# Shaping a nanobody against YrkC

The target is YrkC, an uncharacterized protein from Bacillus subtilis. The site consists mostly of loops, along with a little strand surface and a helix near the C-terminus.

Target sequence: MYYNPFSPQCYYYVTVPMYNDGRSVYWTIPNEMEKVHRGADLRSSYEDRNLLLKDYGPKPFVVNINRATKQNNTFRTALWTGKHFQVTLMSLGIGEDIGLEIHPNVDQFLRIEQGRGIVKMGKSKDHLNFQRNVYDDSAIVVPAGTWHNVINTGNTPLKLYSIYAPPNHPFGTVHETKADAVAAED

Starting nanobody (VHH): QLQLVESGGGLVQAGGSLRLSCTASGSYKSIGWFRQGPGKEREFVAYIKVISGKIYYADSVKGRFTISRDNAKNTLYLQMNSLKSEDTAVYYCAAFVRVPGGTEEVWGKGTRVTVSS

Predicted structure:
Amino acid sequence: MYYNPFSPQCYYYVTVPMYNDGRSVYWTIPNEMEKVHRGADLRSSYEDRNLLLKDYGPKPFVVNINRATKQNNTFRTALWTGKHFQVTLMSLGIGEDIGLEIHPNVDQFLRIEQGRGIVKMGKSKDHLNFQRNVYDDSAIVVPAGTWHNVINTGNTPLKLYSIYAPPNHPFGTVHETKADAVAAED
Amino acid sequence: QLQLVESGGGLVQAGGSLRLSCTASGSYKSIGWFRQGPGKEREFVAYIKVISGKIYYADSVKGRFTISRDNAKNTLYLQMNSLKSEDTAVYYCAAFVRVPGGTEEVWGKGTRVTVSS
């Protein structure tokens, strides 16, 4: 057992004097808000650097989802499972896809945090007539009973998170690879 | 090849009950009931995930329909109680198998349920 005596306090505030005759309030205030947002981003990045990826449900939870999603290298990791919805993180290797599937009673939201792909959806597995290219910040909404797939068409891993409503996988699910997910699928 | 055979459909008065059966000739990972009413798209009714044992119902049938399995007979059941005219449909049994290339599906031919006033 050993003790680390250092706990870095990297919290610092950069301020611009805003106290003037009020003439410059609006343009000064926007600049101060921008700096505050940058400070929040730095703090969020620091806090998420050490996040252990596991299922934190159903307790209250806050995370930089972009960082958590990019940190994940598993095919699927449950991040938060509650009564009404479930958040999972996914990473698809180059040329890999989630796999054509249907969730008869689950609505699904997915968001691309890094990479490029294509989403395909349709009423039947043989007729996926809704197709769109997706990339960073793309949101994908899959209604219940819709055949769908997401395919990595880029040259880097495709990092995304998904929200199922209601939950679709057991609490704490980890599928290291797509093969693991296929083997565990019911 | 996995095959599904439905039976038990028929004519029934509103408020009545009916039980559908679906016999499977092989293995699957999940199985359920779907229906298609006159002029409507096919819709989800009830669904079982075999490994987890989780069961799901469409909101329109919760509390009235019960899905169950007899593993020894490899048979899926749908007990339908308190039937309404809007339950009139062709009922399909469908099974799903997840493979590396995606999900494969197998469908029965369907069994007709008519609910009369």

Nothing here comes from an experiment: every structure and outcome is predicted. Residues are numbered sequentially along each chain, without an antibody scheme. All mutations are in the binder, and each candidate is made from and compared with the best design so far, the incumbent.

## The CDR3 and CDR2 contacts

The first candidate is R98W. Binder R98, in CDR3, forms a salt bridge with target E101 and a hydrogen bond to the backbone of target I98, while lying near the like-charged target R76. With R98W, the binder's predicted hold loosens sharply. No reliable pose emerges, plausibly because tryptophan adds rigid bulk and cannot supply the charge that pairs with the glutamate.

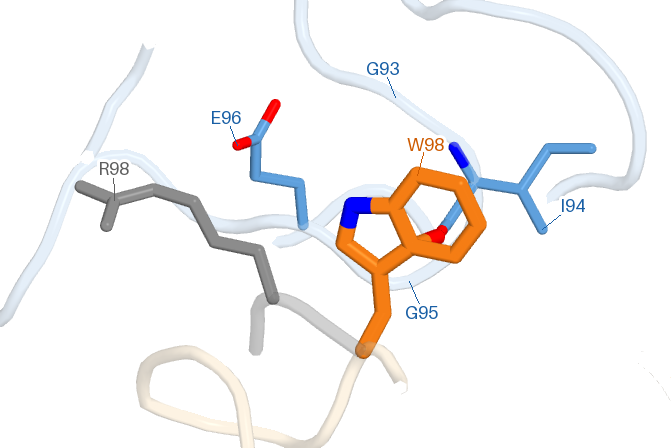
R98W with target G93, I94, G95 and E96; close-ups show the old side chain in gray, the new in orange and target residues in blue. Only one of the repeated predictions is pictured each time, with dashes for its possible hydrogen bonds; the text follows the consensus of the predictions, so the two can differ.

Next is K54R in CDR2, where the lysine only grazes target H169. This variant is predicted to be the stronger binder and becomes the incumbent. The arginine lies against target P167 and hydrogen-bonds to the backbone of target H169. Its longer reach and flat guanidinium group probably let it do both at once.

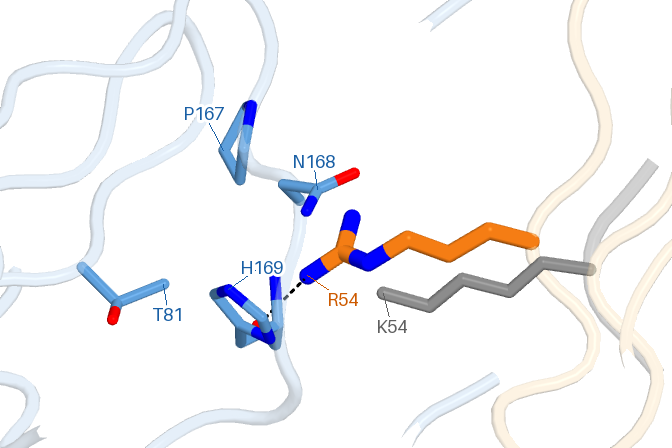
K54R with target T81, P167, N168 and H169.

K49Y replaces a lysine that hydrogen-bonds to the side chain and backbone of target N168 and touches target D186. Against the incumbent, the computed outcome is strongly negative for binding. The binder has no convincing placement, suggesting that a stiff ring cannot stand in for a slender, flexible hydrogen-bond donor here.

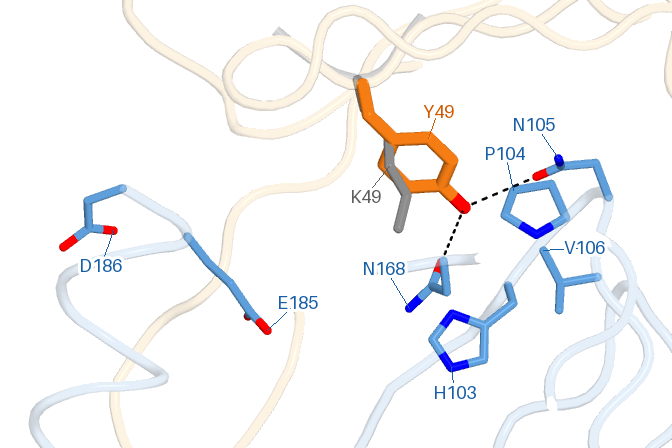
K49Y with target H103 to V106, N168, E185 and D186.

K29Y+Y47I+R98K spans CDR1, the framework and CDR3. Binder K29 bonds to the backbone of target V182 and touches target E185 and D186, while binder Y47 rests on target P104. Binder R98 contacts target I98, E101 and V182. In this model, the combination appears to leave the binder far better at binding, and all three mutations are carried forward.

Binder Y29 now lies against target E185, and binder I47 only brushes target P104 and N105. Binder K98 keeps the salt bridge to target E101 and the contact with target V182, adding packing and a backbone hydrogen bond to target E185. Elsewhere, binder I51 and S52 reach target P170, although the salt bridge from binder E41 to target K123 is among the losses. The binder may be better seated overall, but no single mutation can take the credit.

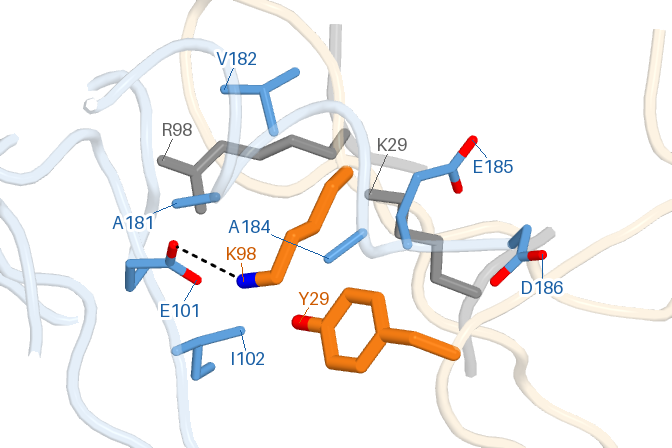
R98K and K29Y with target E101, I102, V182, E185 and D186.

## Around the target's C-terminal tail and W147

In I51K+V97I+V99T, the outgoing isoleucine sits on target P170, and the valines skim target E185 and V182, respectively. With these mutations, the modelled hold probably loosens, so the incumbent stays. Binder K51 bonds to the backbone of target A183 instead, and contacts with target P167, N168 and P170 drop away. New hydrogen bonds elsewhere seem not to repay the loss along that loop.

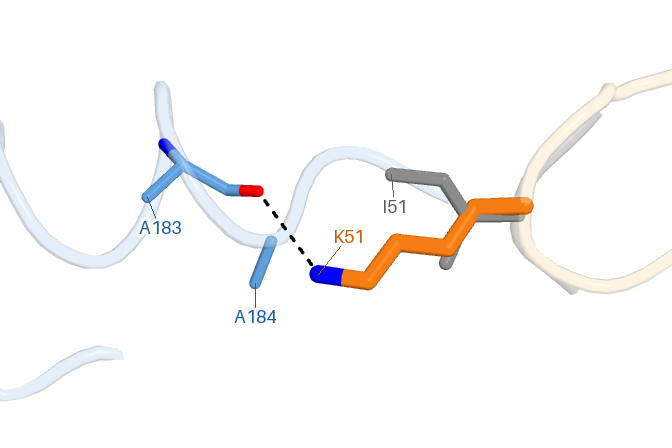
I51K with target A183 and A184.

I51L+V97N+G101L also changes the residues facing target P170 and E185, plus a glycine whose backbone pairs with that of target L100. Built from the incumbent, it is predicted to be much the weaker binder. There is no trustworthy pose to inspect. Losing glycine's flexibility could distort CDR3, but either other mutation could be responsible.

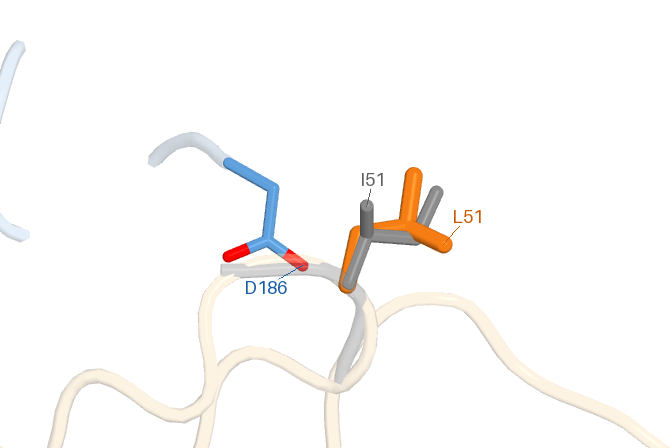
I51L with target D186.

R54L+V97Y+V99Y replaces the arginine on target P167 and H169 and both valines that skim the target's C-terminal stretch. The computed result is strongly negative for binding. None of the new residues keeps a lasting contact, and binder I51 and S52 leave target P170 for the tail. Leucine's side chain cannot donate the arginine's hydrogen bond, which may contribute, though the tyrosines could also matter.

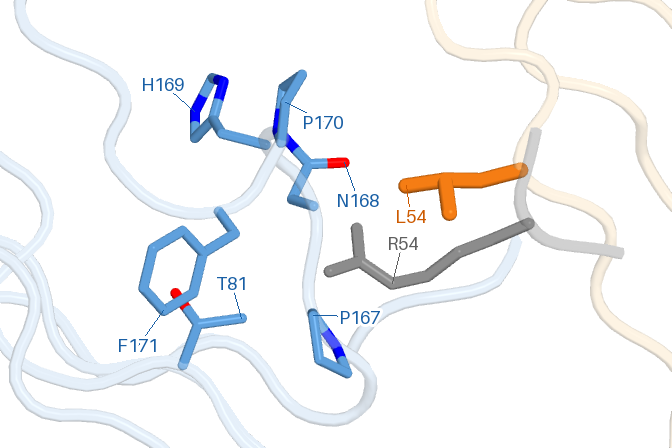
R54L with target T81 and P167 to F171.

E105S shortens a CDR3 glutamate that leans on target W147. In this model, it probably leaves the binder worse at binding. Serine hardly reaches the ring, and binder S52 loses target P170. The glutamate's value may lie in the carbons it lays against the tryptophan.

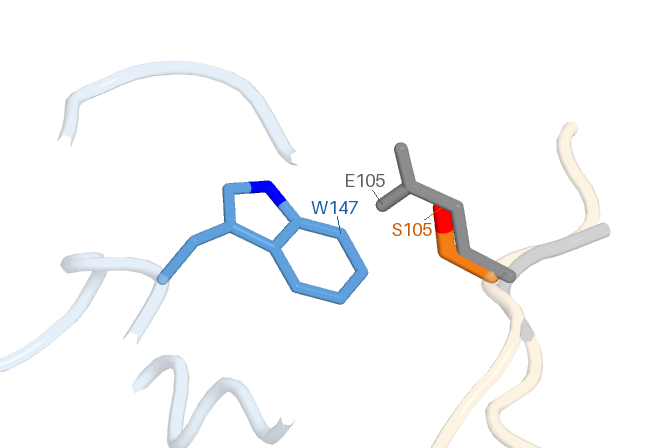
E105S with target W147.

## Across the target's loops and helix

In R54K+K98W+V99T, the outgoing arginine holds target P167 and H169, the lysine engages target E101, V182 and E185, and the valine grazes target V182. The predicted hold loosens greatly. No dependable pose is found, which fits undoing a helpful mutation while placing tryptophan at binder position 98 again.

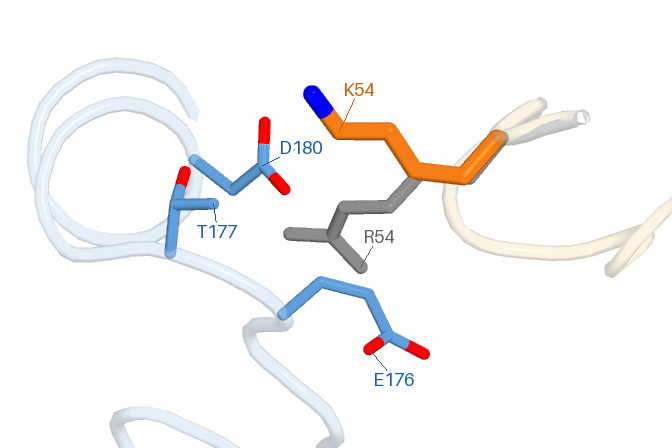
R54K with target E176, T177 and D180.

K49R+K98W+T103S changes the lysines bonded to target N168 and E101. It also changes a threonine that pairs backbones with target L100, bonds to target E101 and touches target W147. This variant is expected to bind far more weakly than the incumbent. Its placement is unresolved, and since tryptophan at 98 could account for that alone, it says little about K49R or T103S.

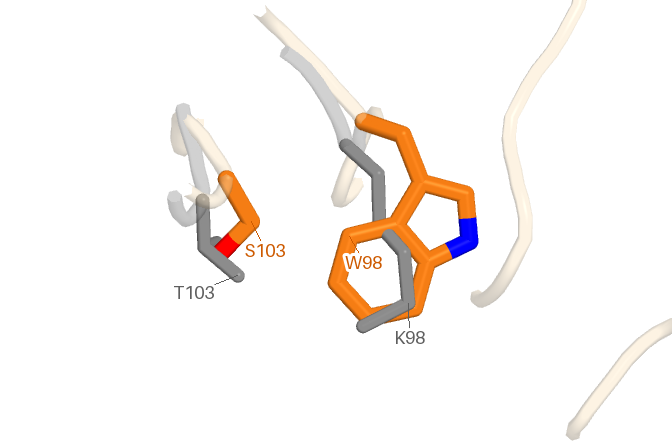
Close-up of T103S and K98W.

I51L on its own swaps the isoleucine resting on target P170 for its isomer. Compared with the incumbent, the computed effect on binding is strongly negative. Binder L51 instead touches target D186 and bonds to it through its own backbone, while binder R54 loses its bond to target H169. Moving one branch point apparently disturbs CDR2's fit, and this may also explain the earlier triple containing I51L.

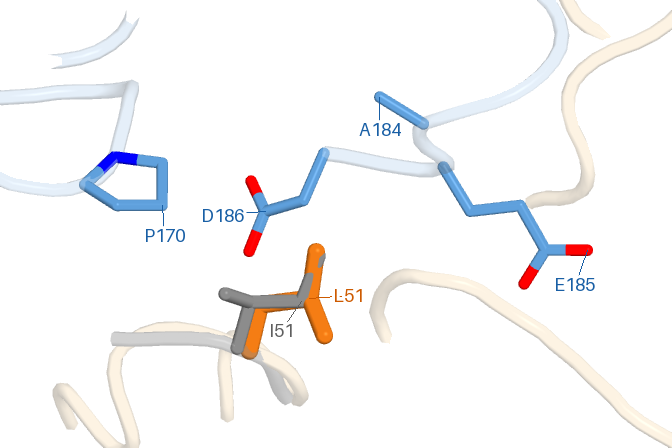
I51L with target P170, A184, E185 and D186.

V97I+V99T+E105V alters the valines that brush target E185 and V182 and the glutamate on target W147. In this model, the binder appears better at binding, and this candidate becomes the incumbent. Binder V105 keeps the tryptophan contact, while binder I97 and T99 touch little or nothing. Binder P100 gains target V182, and binder G101 loses its backbone bond to target L100.

Valine plausibly covers the ring better than serine, without the cost of partly burying a charge. The mutations at 97 and 99 might also shape the loop, however, so the gain belongs to the set.

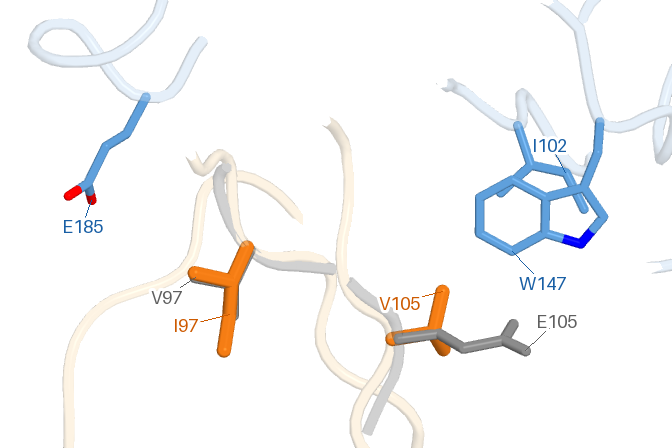
E105V and V97I with target I102, W147 and E185.

## The proline-rich target loop and its surroundings

S27K+R54Y+T103F replaces a serine grazing target E185 and the arginine on target P167 and H169. The outgoing threonine touches target W147 and uses its backbone to bond to target L100 and K125. With these mutations, the modelled hold loosens markedly.

Both new rings preserve the old contacts and add packing, while binder K27 only skims target D186. However, binder K98 trades its salt bridge with target E101 for one with target E185 and comes near the positive target R76. That shift may be the cost, as the contacts at the mutated positions do not explain the result.

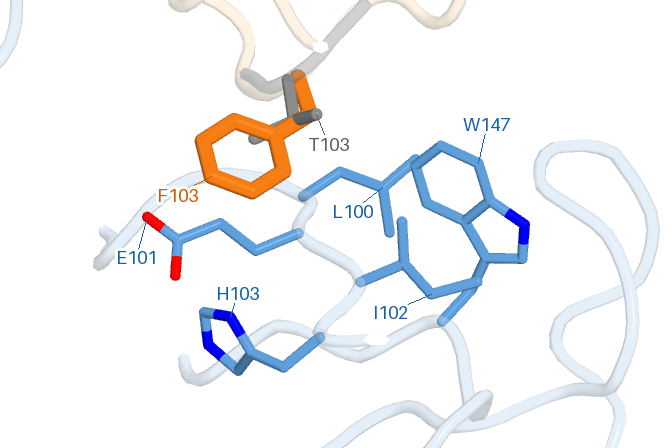
T103F with target L100 to H103 and W147.

R54K alone restores lysine where arginine meets target P167 and the backbone of target H169. This variant is predicted to be the weaker binder. The lysine finds no steady partner, and binder Y56 loses target N105. This supports the earlier inference that arginine's shape and hydrogen bonding matter beyond its charge.

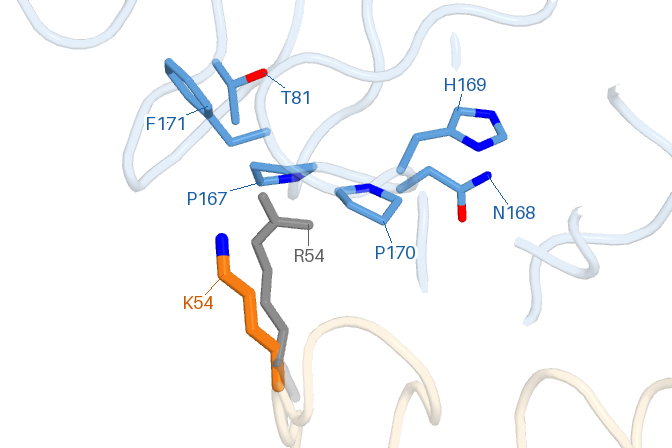
R54K with target T81 and P167 to F171.

Y56H changes a tyrosine that lies across target N105 and P166 and bonds to the backbone of target P167. The computed outcome is negative for binding. Histidine retains the packing but bonds to target N105 instead, and binder I51 slips off target P170. The shorter side chain probably cannot reach the backbone as tyrosine does.

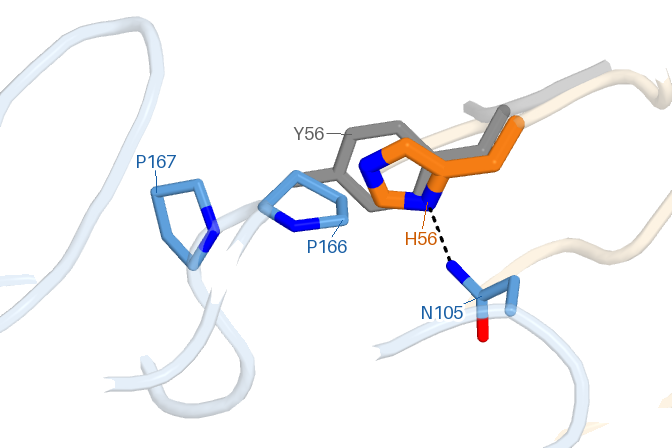
Y56H with target N105, P166 and P167.

K49Q+I51H+R54S replaces the lysine bonded to target N168, the isoleucine between target P170 and D186, and the arginine on target P167 and H169. In this model, the binder appears far worse at binding. No credible pose remains, likely because several anchors on the same target loop change together.

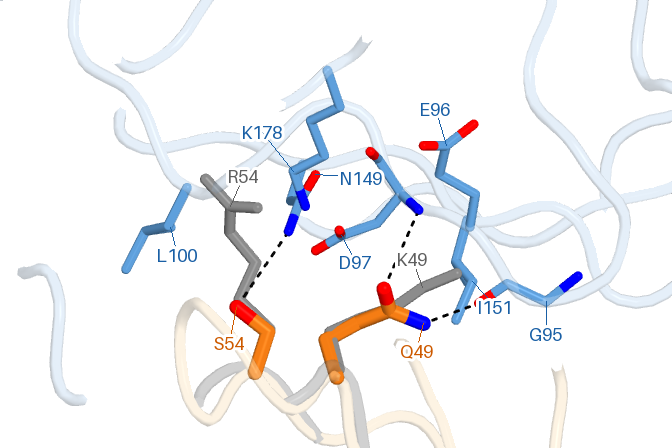
K49Q and R54S with target G95 to D97, L100, N149, I151 and K178.

R54K+K98W+P100G changes that same arginine, the lysine paired with target E101, and a proline resting on target V182. The predicted hold loosens severely. The binder again lacks a well-defined position. Lysine at 54 and tryptophan at 98 are each unfavorable alone, so the effect of P100G stays unknown.

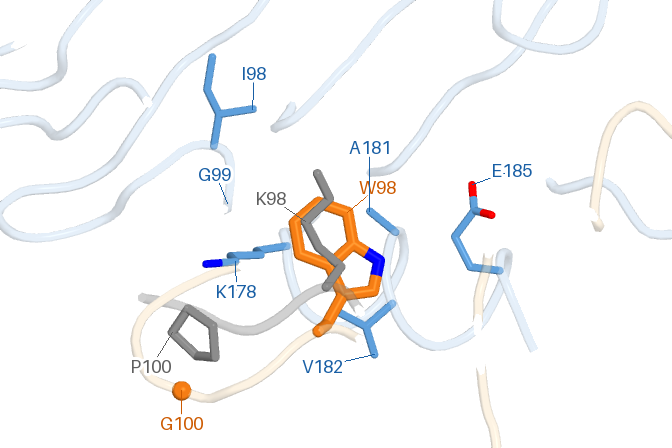
K98W and P100G with target I98, G99, K178, A181, V182 and E185.

In Y29H+I47Q+S52F, the outgoing tyrosine covers target E185 and D186, the isoleucine brushes target P104 and N105, and the serine touches target P170. The variant is expected to bind more weakly than the incumbent. Binder F52 spreads over target P167 to P170 and binder Q47 meets target P104, but binder H29 merely grazes target A184. Binder I51 also loses target P170, and binder R54 its bond to target H169. The added packing may displace more useful contacts, though the mutations cannot be separated.

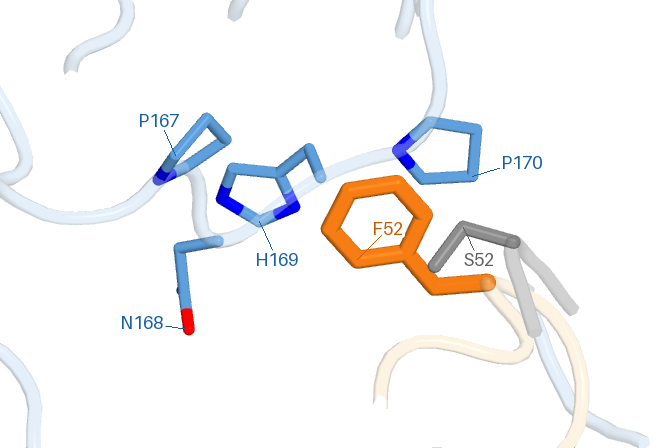
S52F with target P167, N168, H169 and P170.

## The whole interface

The best design overall carries K29Y+Y47I+K54R+V97I+R98K+V99T+E105V. It is predicted to bind far better than the starting nanobody, with a confidently modelled interface.

Final sequence: QLQLVESGGGLVQAGGSLRLSCTASGSYYSIGWFRQGPGKEREFVAIIKVISGRIYYADSVKGRFTISRDNAKNTLYLQMNSLKSEDTAVYYCAAFIKTPGGTEVVWGKGTRVTVSS

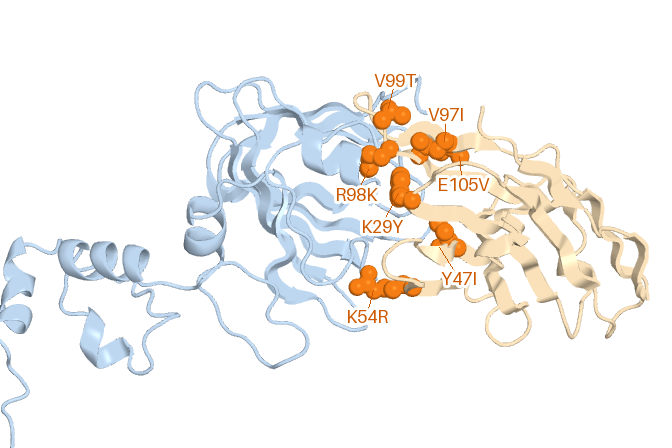
The final complex, with the target in pale blue, the binder in pale orange and side chains that differ from the start as orange spheres.

The predictions favor a precise fit along target P166 to P170. On the binder, that means lysine at 49 to bond to target N168, isoleucine at 51 against target P170, and arginine at 54 and tyrosine at 56 to combine packing with hydrogen bonds to the target backbone. Single mutations support each of these choices.

In CDR3, they favor a flexible positive side chain at 98 paired with target E101, and probably a compact nonpolar one at 105 against target W147. The best design also keeps binder F96 on target I102 and P104, the backbone of binder T103 paired with target L100, and binder E104 bridged to target K125. Binder Y29 covers the acidic tail, though its benefit is seen only in combination.

The predictions argue against tryptophan at binder position 98, tyrosine at 49, and even the mild-looking I51L and R54K. Extra aromatic packing is also best avoided when it comes at the expense of the salt bridge to target E101 or the fit along the proline-rich loop.